User: The target is an SH3 domain-containing protein from Streptomyces, possibly just one domain of it.

Target sequence: MVTFGIVSAMGAAATTAGAAAADRAGVWAVEGHSFTIRAAASTSSAKLTTIGDSRAKVACTHTPCVRNDNGGSYTCWHGGPSDNDWLKVVWGNRSGWVAAACVEGGRI

Starting minibinder: DEDDEDDDAADAADVAPIKGLSKQAIINYAWKRYKAIVYKRGKYGVPSHRGFRRFLRKFIKMLRSQ

Predicted structure:
Amino acid sequence: MVTFGIVSAMGAAATTAGAAAADRAGVWAVEGHSFTIRAAASTSSAKLTTIGDSRAKVACTHTPCVRNDNGGSYTCWHGGPSDNDWLKVVWGNRSGWVAAACVEGGRI
Amino acid sequence: DEDDEDDDAADAADVAPIKGLSKQAIINYAWKRYKAIVYKRGKYGVPSHRGFRRFLRKFIKMLRSQ
């Protein structure tokens, strides 16, 4: 199914004077590594994107971040931790999940 | 030259097996303890690897002092 004409929403919509979002929890890449935002809390779920720039911040859906501590198992990288703990983040107009042990995090 | 320093062969220094735990087991155990602290106290609920590496160093010292 193809959506059409969405581009027309661009310029006029403009400026949301977004002073509402105060302190927000978020995540970013560990220096020298990347992380993947997934559709569910599992490495078998679809990848939504992979982020390797530690300056690219991704907001959690809530502060503190919503946690699934019984998700799919993962290993971050050689010499990194293994775990099954996941965090819910915002990606576009939806949510996604990141492996909690494989990201940096804090206030964004 | 120092590639073994970070692996099992280089464990002769600080992260050699302690109380029967392998290097990876020590890392994973320390991580689980660290994140429990962060989640209990953390305003944001997100662990930090910089904080974890500092915690890990202290954790290893504690294990060695027993």

Expert: All structures and outcomes here are computed, not measured, with each effect coming from a comparison of predicted interfaces.

User: What do D7A, Y39R and H49Q do to the starting binder?

Expert: The modelled interface deteriorates, so the start remains the working design. Binder Tyr39, in helix 2, lay against target Arg67 and hydrogen-bonded to Asp85. His49, in helix 3, nestled against target Val30, Trp77 and Pro81, while Asp7 only grazed His78. The variant has no reliable pose to show which replacement matters.

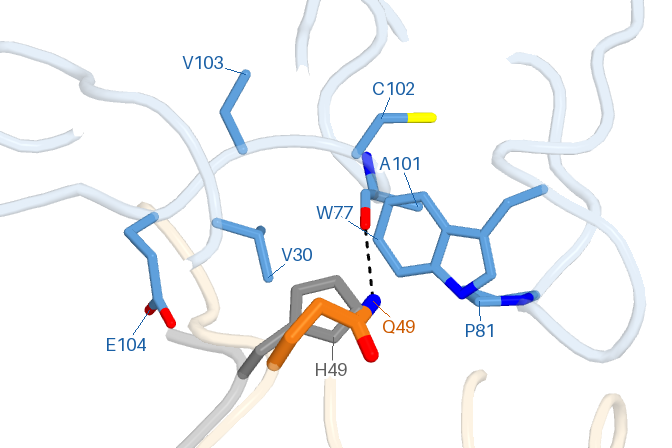
H49Q near target Val30, Trp77 and Pro81, with the old side chain gray, the new one orange and target residues blue. The close-ups each come from a single predicted structure, whose polar contacts are dashed; a bond that most other predictions lack is treated as absent in the text.

User: What about Y39R with R41S, K43R and V46T?

Expert: The modelled interface improves, and this becomes the working design. The contacts do not explain why. Binder Arg39, Ser41 and Arg43 have no stable partners, and in the loop after helix 2, Thr46 keeps only target Gly105 of valine's neighbours, giving up Val27, Cys65 and Leu87.

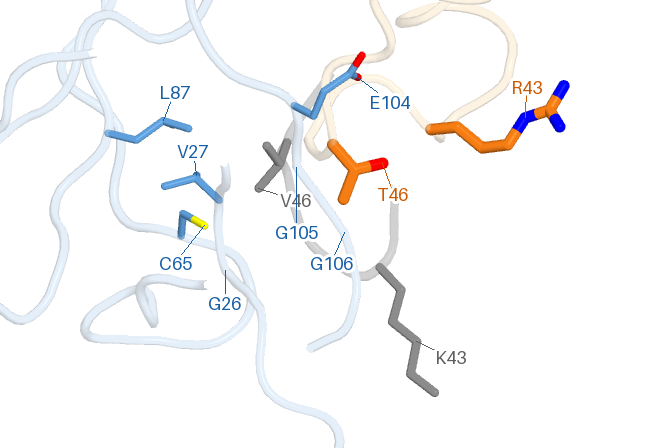
V46T and K43R, with target Val27, Cys65, Leu87 and Gly105.

User: How do Q24P, K35E and T46F fare?

Expert: The modelled interface deteriorates sharply, and all three are dropped. No dependable pose emerges, but chemistry suggests causes. Glu35 puts a negative charge where lysine paired with target Asp83 and Asp85. Pro24 cannot make glutamine's hydrogen bond to the target's Gly80 backbone, and Phe46 adds bulk beside its Gly105.

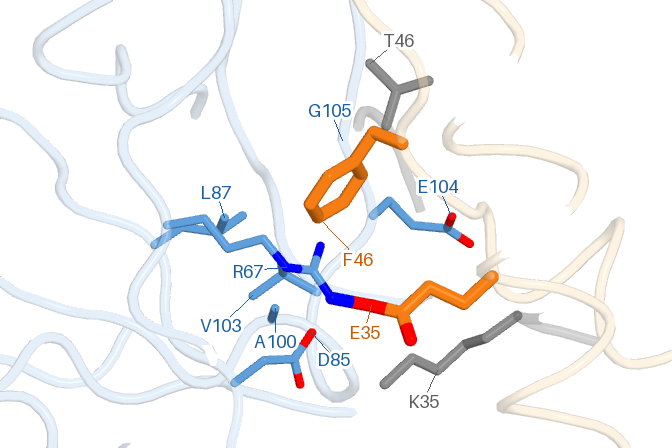
T46F and K35E, with target Arg67, Asp85 and Gly105.

User: And Y29A with P47S?

Expert: Together they improve the modelled interface, and both carry forward. Binder position 29 has no lasting contact either way. In the loop, Pro47 only brushed the target, whereas Ser47 forms a backbone hydrogen bond with Gly105 in a target strand. Serine has the backbone NH that proline lacks, which may help the loop settle. Binder Tyr44 and Gly45 also gain backbone hydrogen bonds, to target Cys65 and Arg67.

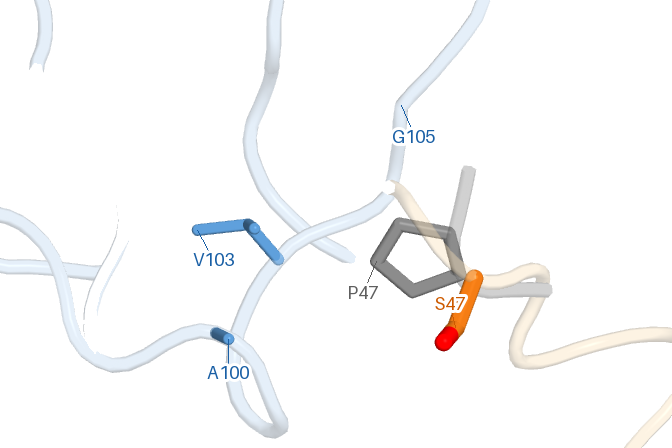
P47S beside target Ala100, Val103 and Gly105.

User: What happens with D3Q, D11S and T46Y?

Expert: The modelled interface holds about level, and the working design stays. Binder positions 3 and 11 remain uninvolved. Thr46 was by now hydrogen-bonding to the backbone of target Gly105 and Gly106, while Tyr46 scarcely reaches Gly105. The pose shifts and binder His49 gains contact with target Glu104, perhaps offsetting the losses.

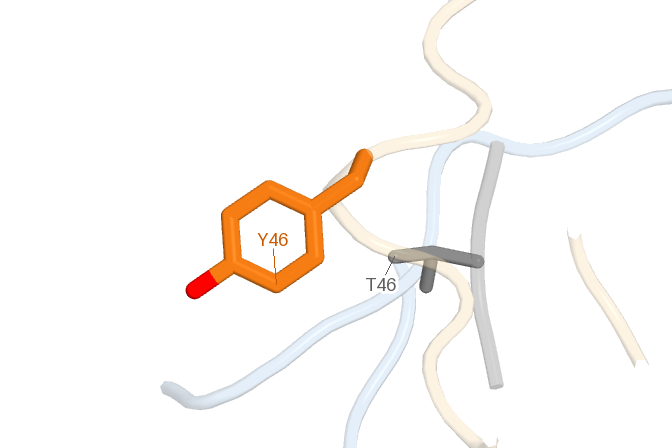
T46Y, with the old binder laid onto the new pose and no target residue close enough to draw.

User: What about E2K, I27L and R50T?

Expert: This variant is set aside because the modelled interface deteriorates. In helix 2, Ile27 rested on target Gly79, and leucine reaches Gly80 and Pro81 instead. Binder positions 2 and 50 contribute little before or after. The altered fit or the changed charges could be responsible.

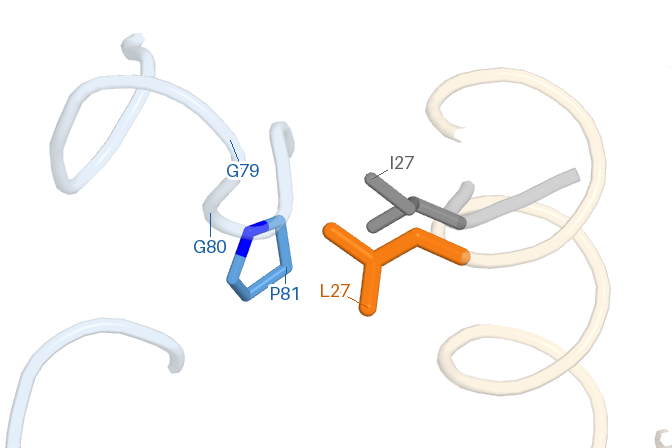
I27L against target Gly79, Gly80 and Pro81.

User: What comes of E5D, D8A and G45F?

Expert: The modelled interface is essentially unchanged, so none is kept. Binder positions 5 and 8 have no firm contacts. Phe45 spreads over target Arg67, Leu87, Ala100 and Gly105, and its backbone bonds to Gly106 instead of Arg67. However, its neighbours Tyr44 and Thr46 each lose a hydrogen bond to the target backbone, which may cancel the gain.

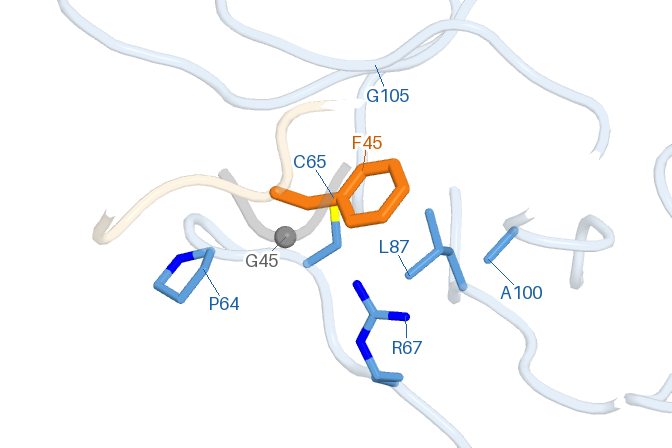
G45F among target Arg67, Leu87, Ala100 and Gly105.

User: And D8I, I18A and K58R?

Expert: The modelled interface improves, making this the working design. None of these positions, in helices 1 and 3, holds onto the target before or after. Elsewhere, binder Glu5 gains a hydrogen bond to target His33, and Asn28 settles against Ser82. The effect is presumably indirect, perhaps through the placement of helix 1.

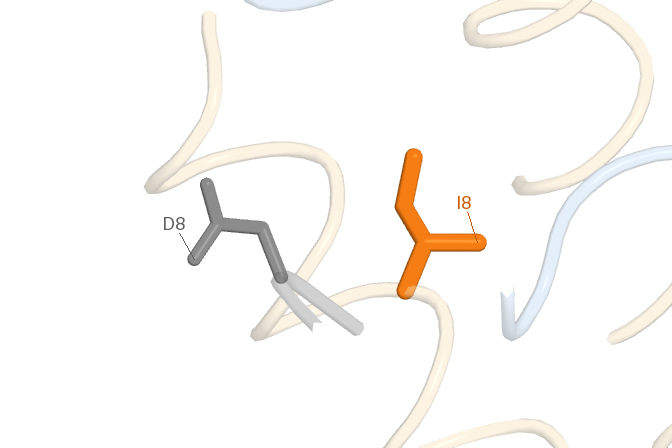
D8I, with the old binder laid onto the new pose and no target residue near enough to show.

User: How about E2L, I27L, W31F and T46A?

Expert: The modelled interface deteriorates badly, with no trustworthy pose, and the variant is discarded. Binder Trp31 lay against target Pro81 and Ala101 and hydrogen-bonded to Asp83, a bond phenylalanine's ring cannot make. Ala46 likewise lacks threonine's hydroxyl. Binder Glu2 and Ile27 also touched the target, at Gly32 and Gly79, so the cause may be shared.

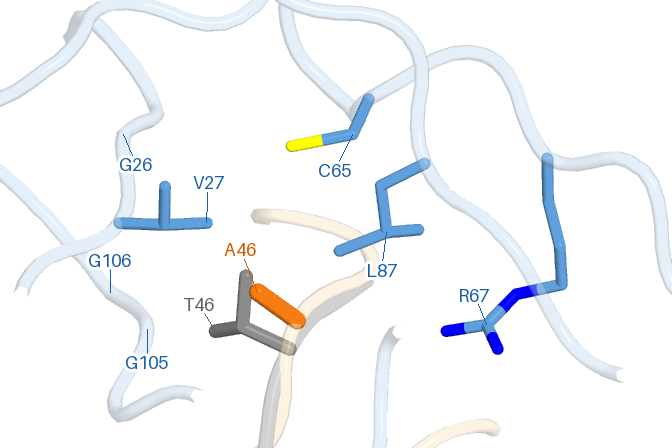
T46A, with target Val27, Gly105 and Gly106.

User: What do K35T, R39K, R43E and R50G give?

Expert: They bring a large deterioration in the modelled interface and are dropped. In the working design, binder Lys35 pairs with target Asp83 and Asp85, Arg39 with Asp69, and Arg43 with Asp23. All these salt bridges vanish, which probably explains the result. Even Lys39, though still positive, finds no partner. Position 50 stays marginal.

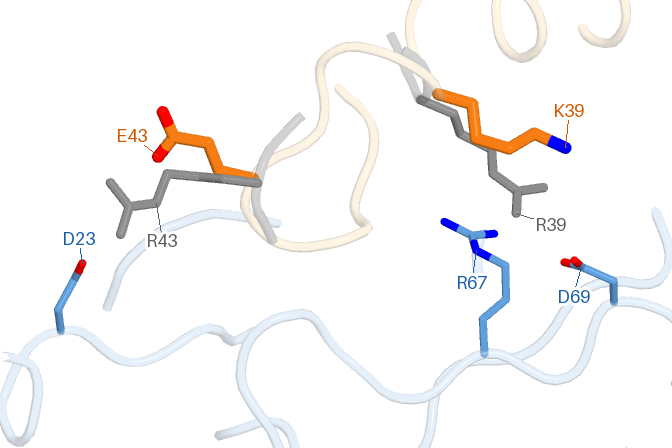
R39K and R43E, with target Asp23, Arg67 and Asp69.

User: What about Q24N, K35Y and H49K?

Expert: The modelled interface deteriorates steeply, leaving no credible pose, and the working design stands. Binder Asn24 may be too short to reach target Gly80, Tyr35 has no charge for the aspartates, and Lys49 puts a flexible, charged chain where a ring met Val30, Trp77 and Pro81.

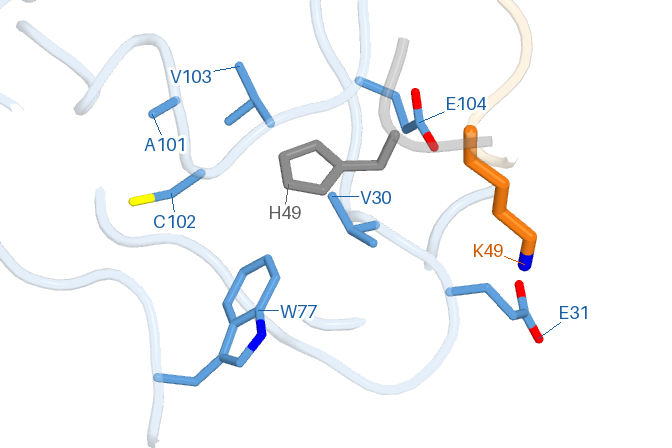
H49K near target Val30, Trp77 and Glu104, with the variant laid onto the earlier design's pose.

User: And E2D, E5D, R58N and Q66L?

Expert: The modelled interface deteriorates, so they are not adopted. Binder Glu2 rested on target Gly32 and Glu5 hydrogen-bonded to His33, but the aspartates only skim those partners. They keep the charge and are one carbon shorter, suggesting that reach matters. Binder positions 58 and 66 stay uninvolved.

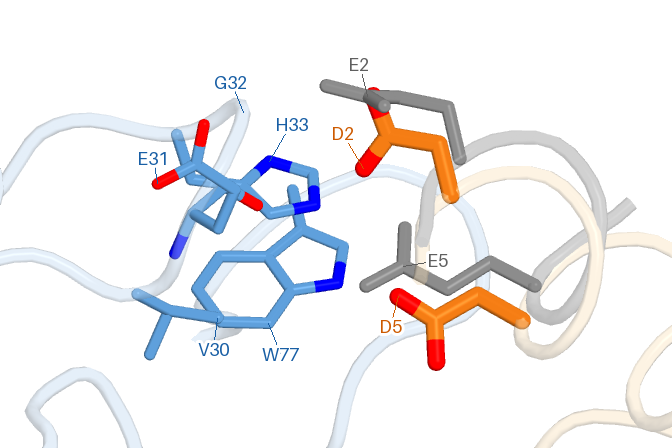
E5D and E2D near target Gly32 and His33.

User: What is the effect of D6E, D11E and K35R?

Expert: The modelled interface improves, and all three join the working design. The new glutamates in helix 1 have no consistent partners. Binder Arg35 keeps the salt bridge to target Asp83, while Asp85 now pairs with Arg39. Binder Glu5 adds a hydrogen bond to target Trp77, though Gly45 loses its bond to Arg67. Sharing the aspartates between two arginines may help, but no replacement is tested alone.

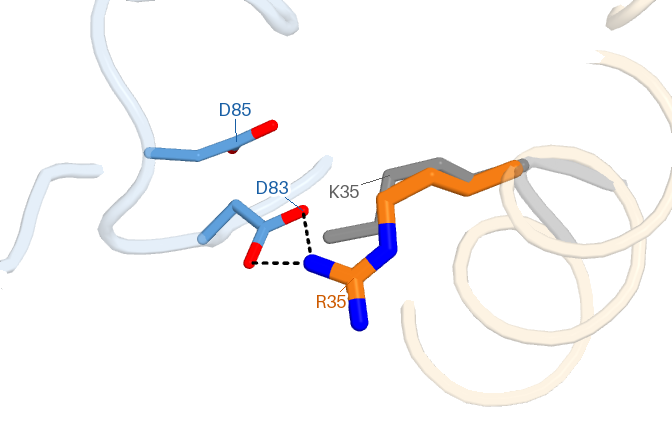
K35R beside target Asp83 and Asp85.

User: How do E5Y, I27Q, R43Q and Y44M fare?

Expert: The modelled interface deteriorates greatly, and none is retained. Binder Met44 keeps most of tyrosine's packing, but target Asp23 loses both the hydrogen bond from Tyr44 and the salt bridge from Arg43. Binder Tyr5 leans on target Trp77 without glutamate's hydrogen bonds. These polar losses seem to outweigh Gln27's new bond to the target's Gly79 backbone.

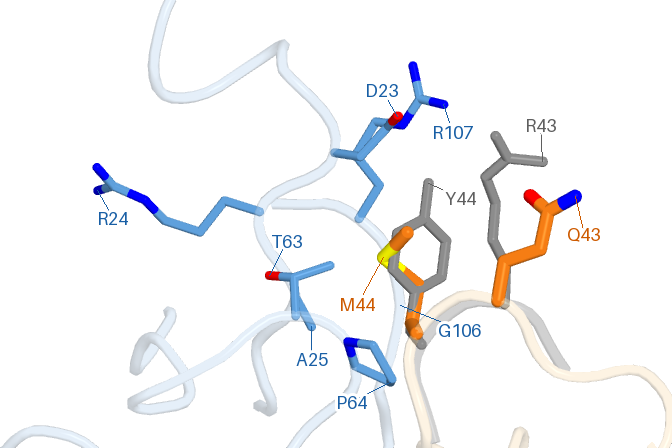
Y44M and R43Q, with target Asp23, Ala25, Thr63 and Arg107.

User: What about E5D, Q24K, R35K and H49Q?

Expert: The working design stays, as the modelled interface deteriorates. Binder Gln49 preserves histidine's hydrogen bonds but loses contact with target Pro81. Lys24 gives up the bond to target Gly80, and Asp5 holds His33 but not Trp77. Lys35 takes Asp85 back from binder Arg39. Several modest losses may add up.

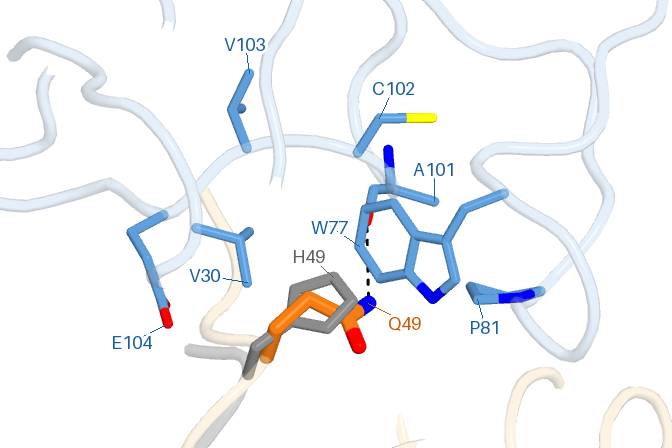
H49Q among target Val30, Trp77, Pro81 and Ala101.

User: And R35Y, G45M, S47F and H49V?

Expert: The modelled interface deteriorates, and they are left behind. Binder Met45 gains packing with target Pro64, and Phe47 with Leu87 and Val103. But Tyr35 forfeits the salt bridge to Asp83, and the smaller Val49 loses Trp77, Pro81 and the bond to Ala101. Binder Glu5 also lets go. Added hydrophobic contact apparently does not compensate.

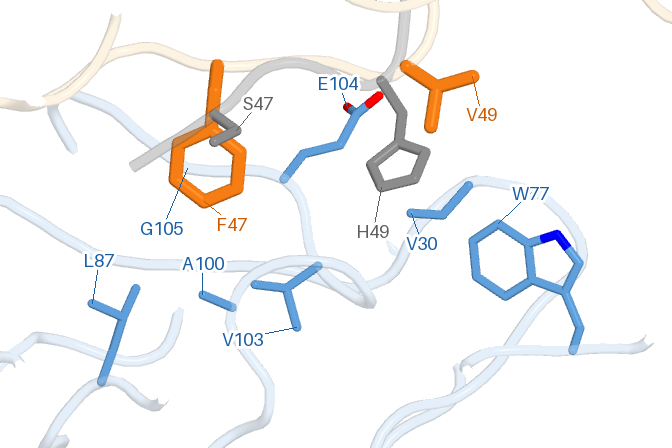
H49V and S47F, with target Val30, Trp77, Leu87 and Val103.

User: What do N28Q and R39Y do?

Expert: They make the modelled interface deteriorate and are not kept. Binder Gln28 matches asparagine's contacts with target Ser82. Tyr39 still lies against target Arg67 but cannot form salt bridges with Asp69 and Asp85, the likelier cause. Binder Glu5 and His49 each lose a hydrogen bond too.

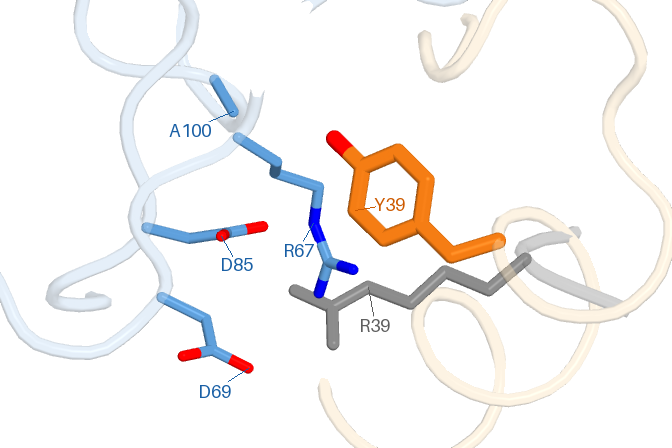
R39Y, with target Arg67, Asp69 and Asp85.

User: What about R39Q, R43L and R50Y?

Expert: The modelled interface deteriorates, leaving the working design in place. Binder Gln39 hydrogen-bonds to target Asp85, but both of arginine's salt bridges go, although Arg35 picks up Asp85. Leu43 cannot pair with target Asp23, which also loses its bond from Tyr44. Tyr50 stays peripheral. Lost charge pairing is a plausible explanation.

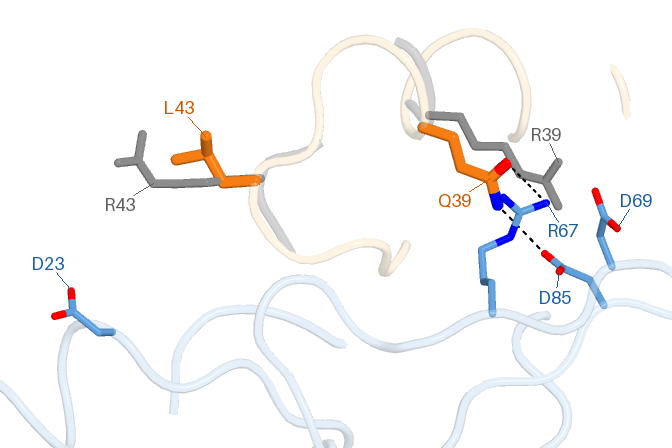
R39Q and R43L, with target Asp23, Arg67, Asp69 and Asp85.

User: Which design is best overall?

Expert: It is the working design reached with D6E, D11E and K35R. Its modelled interface is confidently predicted and greatly improved over the start.

Final sequence: DEDDEEDIAAEAADVAPAKGLSKQAIINAAWKRYRAIVRKSGRYGTSSHRGFRRFLRRFIKMLRSQ

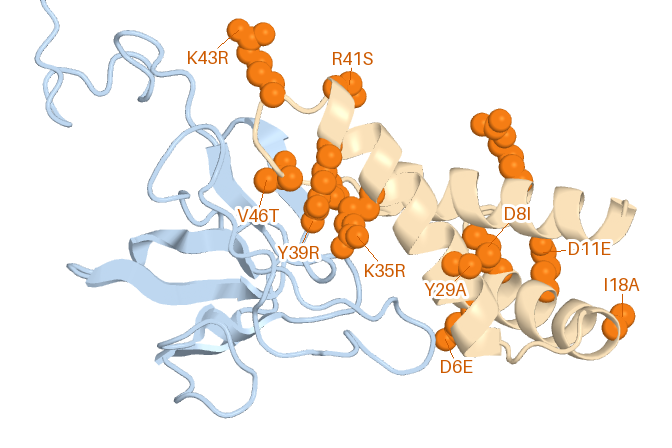
The final complex, with the target pale blue, the binder pale orange and side chains that differ from the start as orange spheres.

User: What does this target want from a binder?

Expert: The predictions favor arginines at binder positions 35, 39 and 43, facing target Asp83, Asp69 with Asp85, and Asp23. They favor rings that both pack and hydrogen-bond: Trp31 by target Pro81 and Asp83, Tyr44 by Ala25 and Asp23, and His49 by Trp77 and Ala101.

Small polar residues at binder 46 and 47 suit the target backbone around Gly105. Binder Gln24, Ile27 and Asn28 follow the target loop from Gly79 to Ser82, and the long Glu5 reaches His33 and Trp77.

Because replacements came in groups, individual roles remain inferences. The predictions argue against removing or reversing the positive charges, replacing those rings, or trading polar bonds for hydrophobic bulk.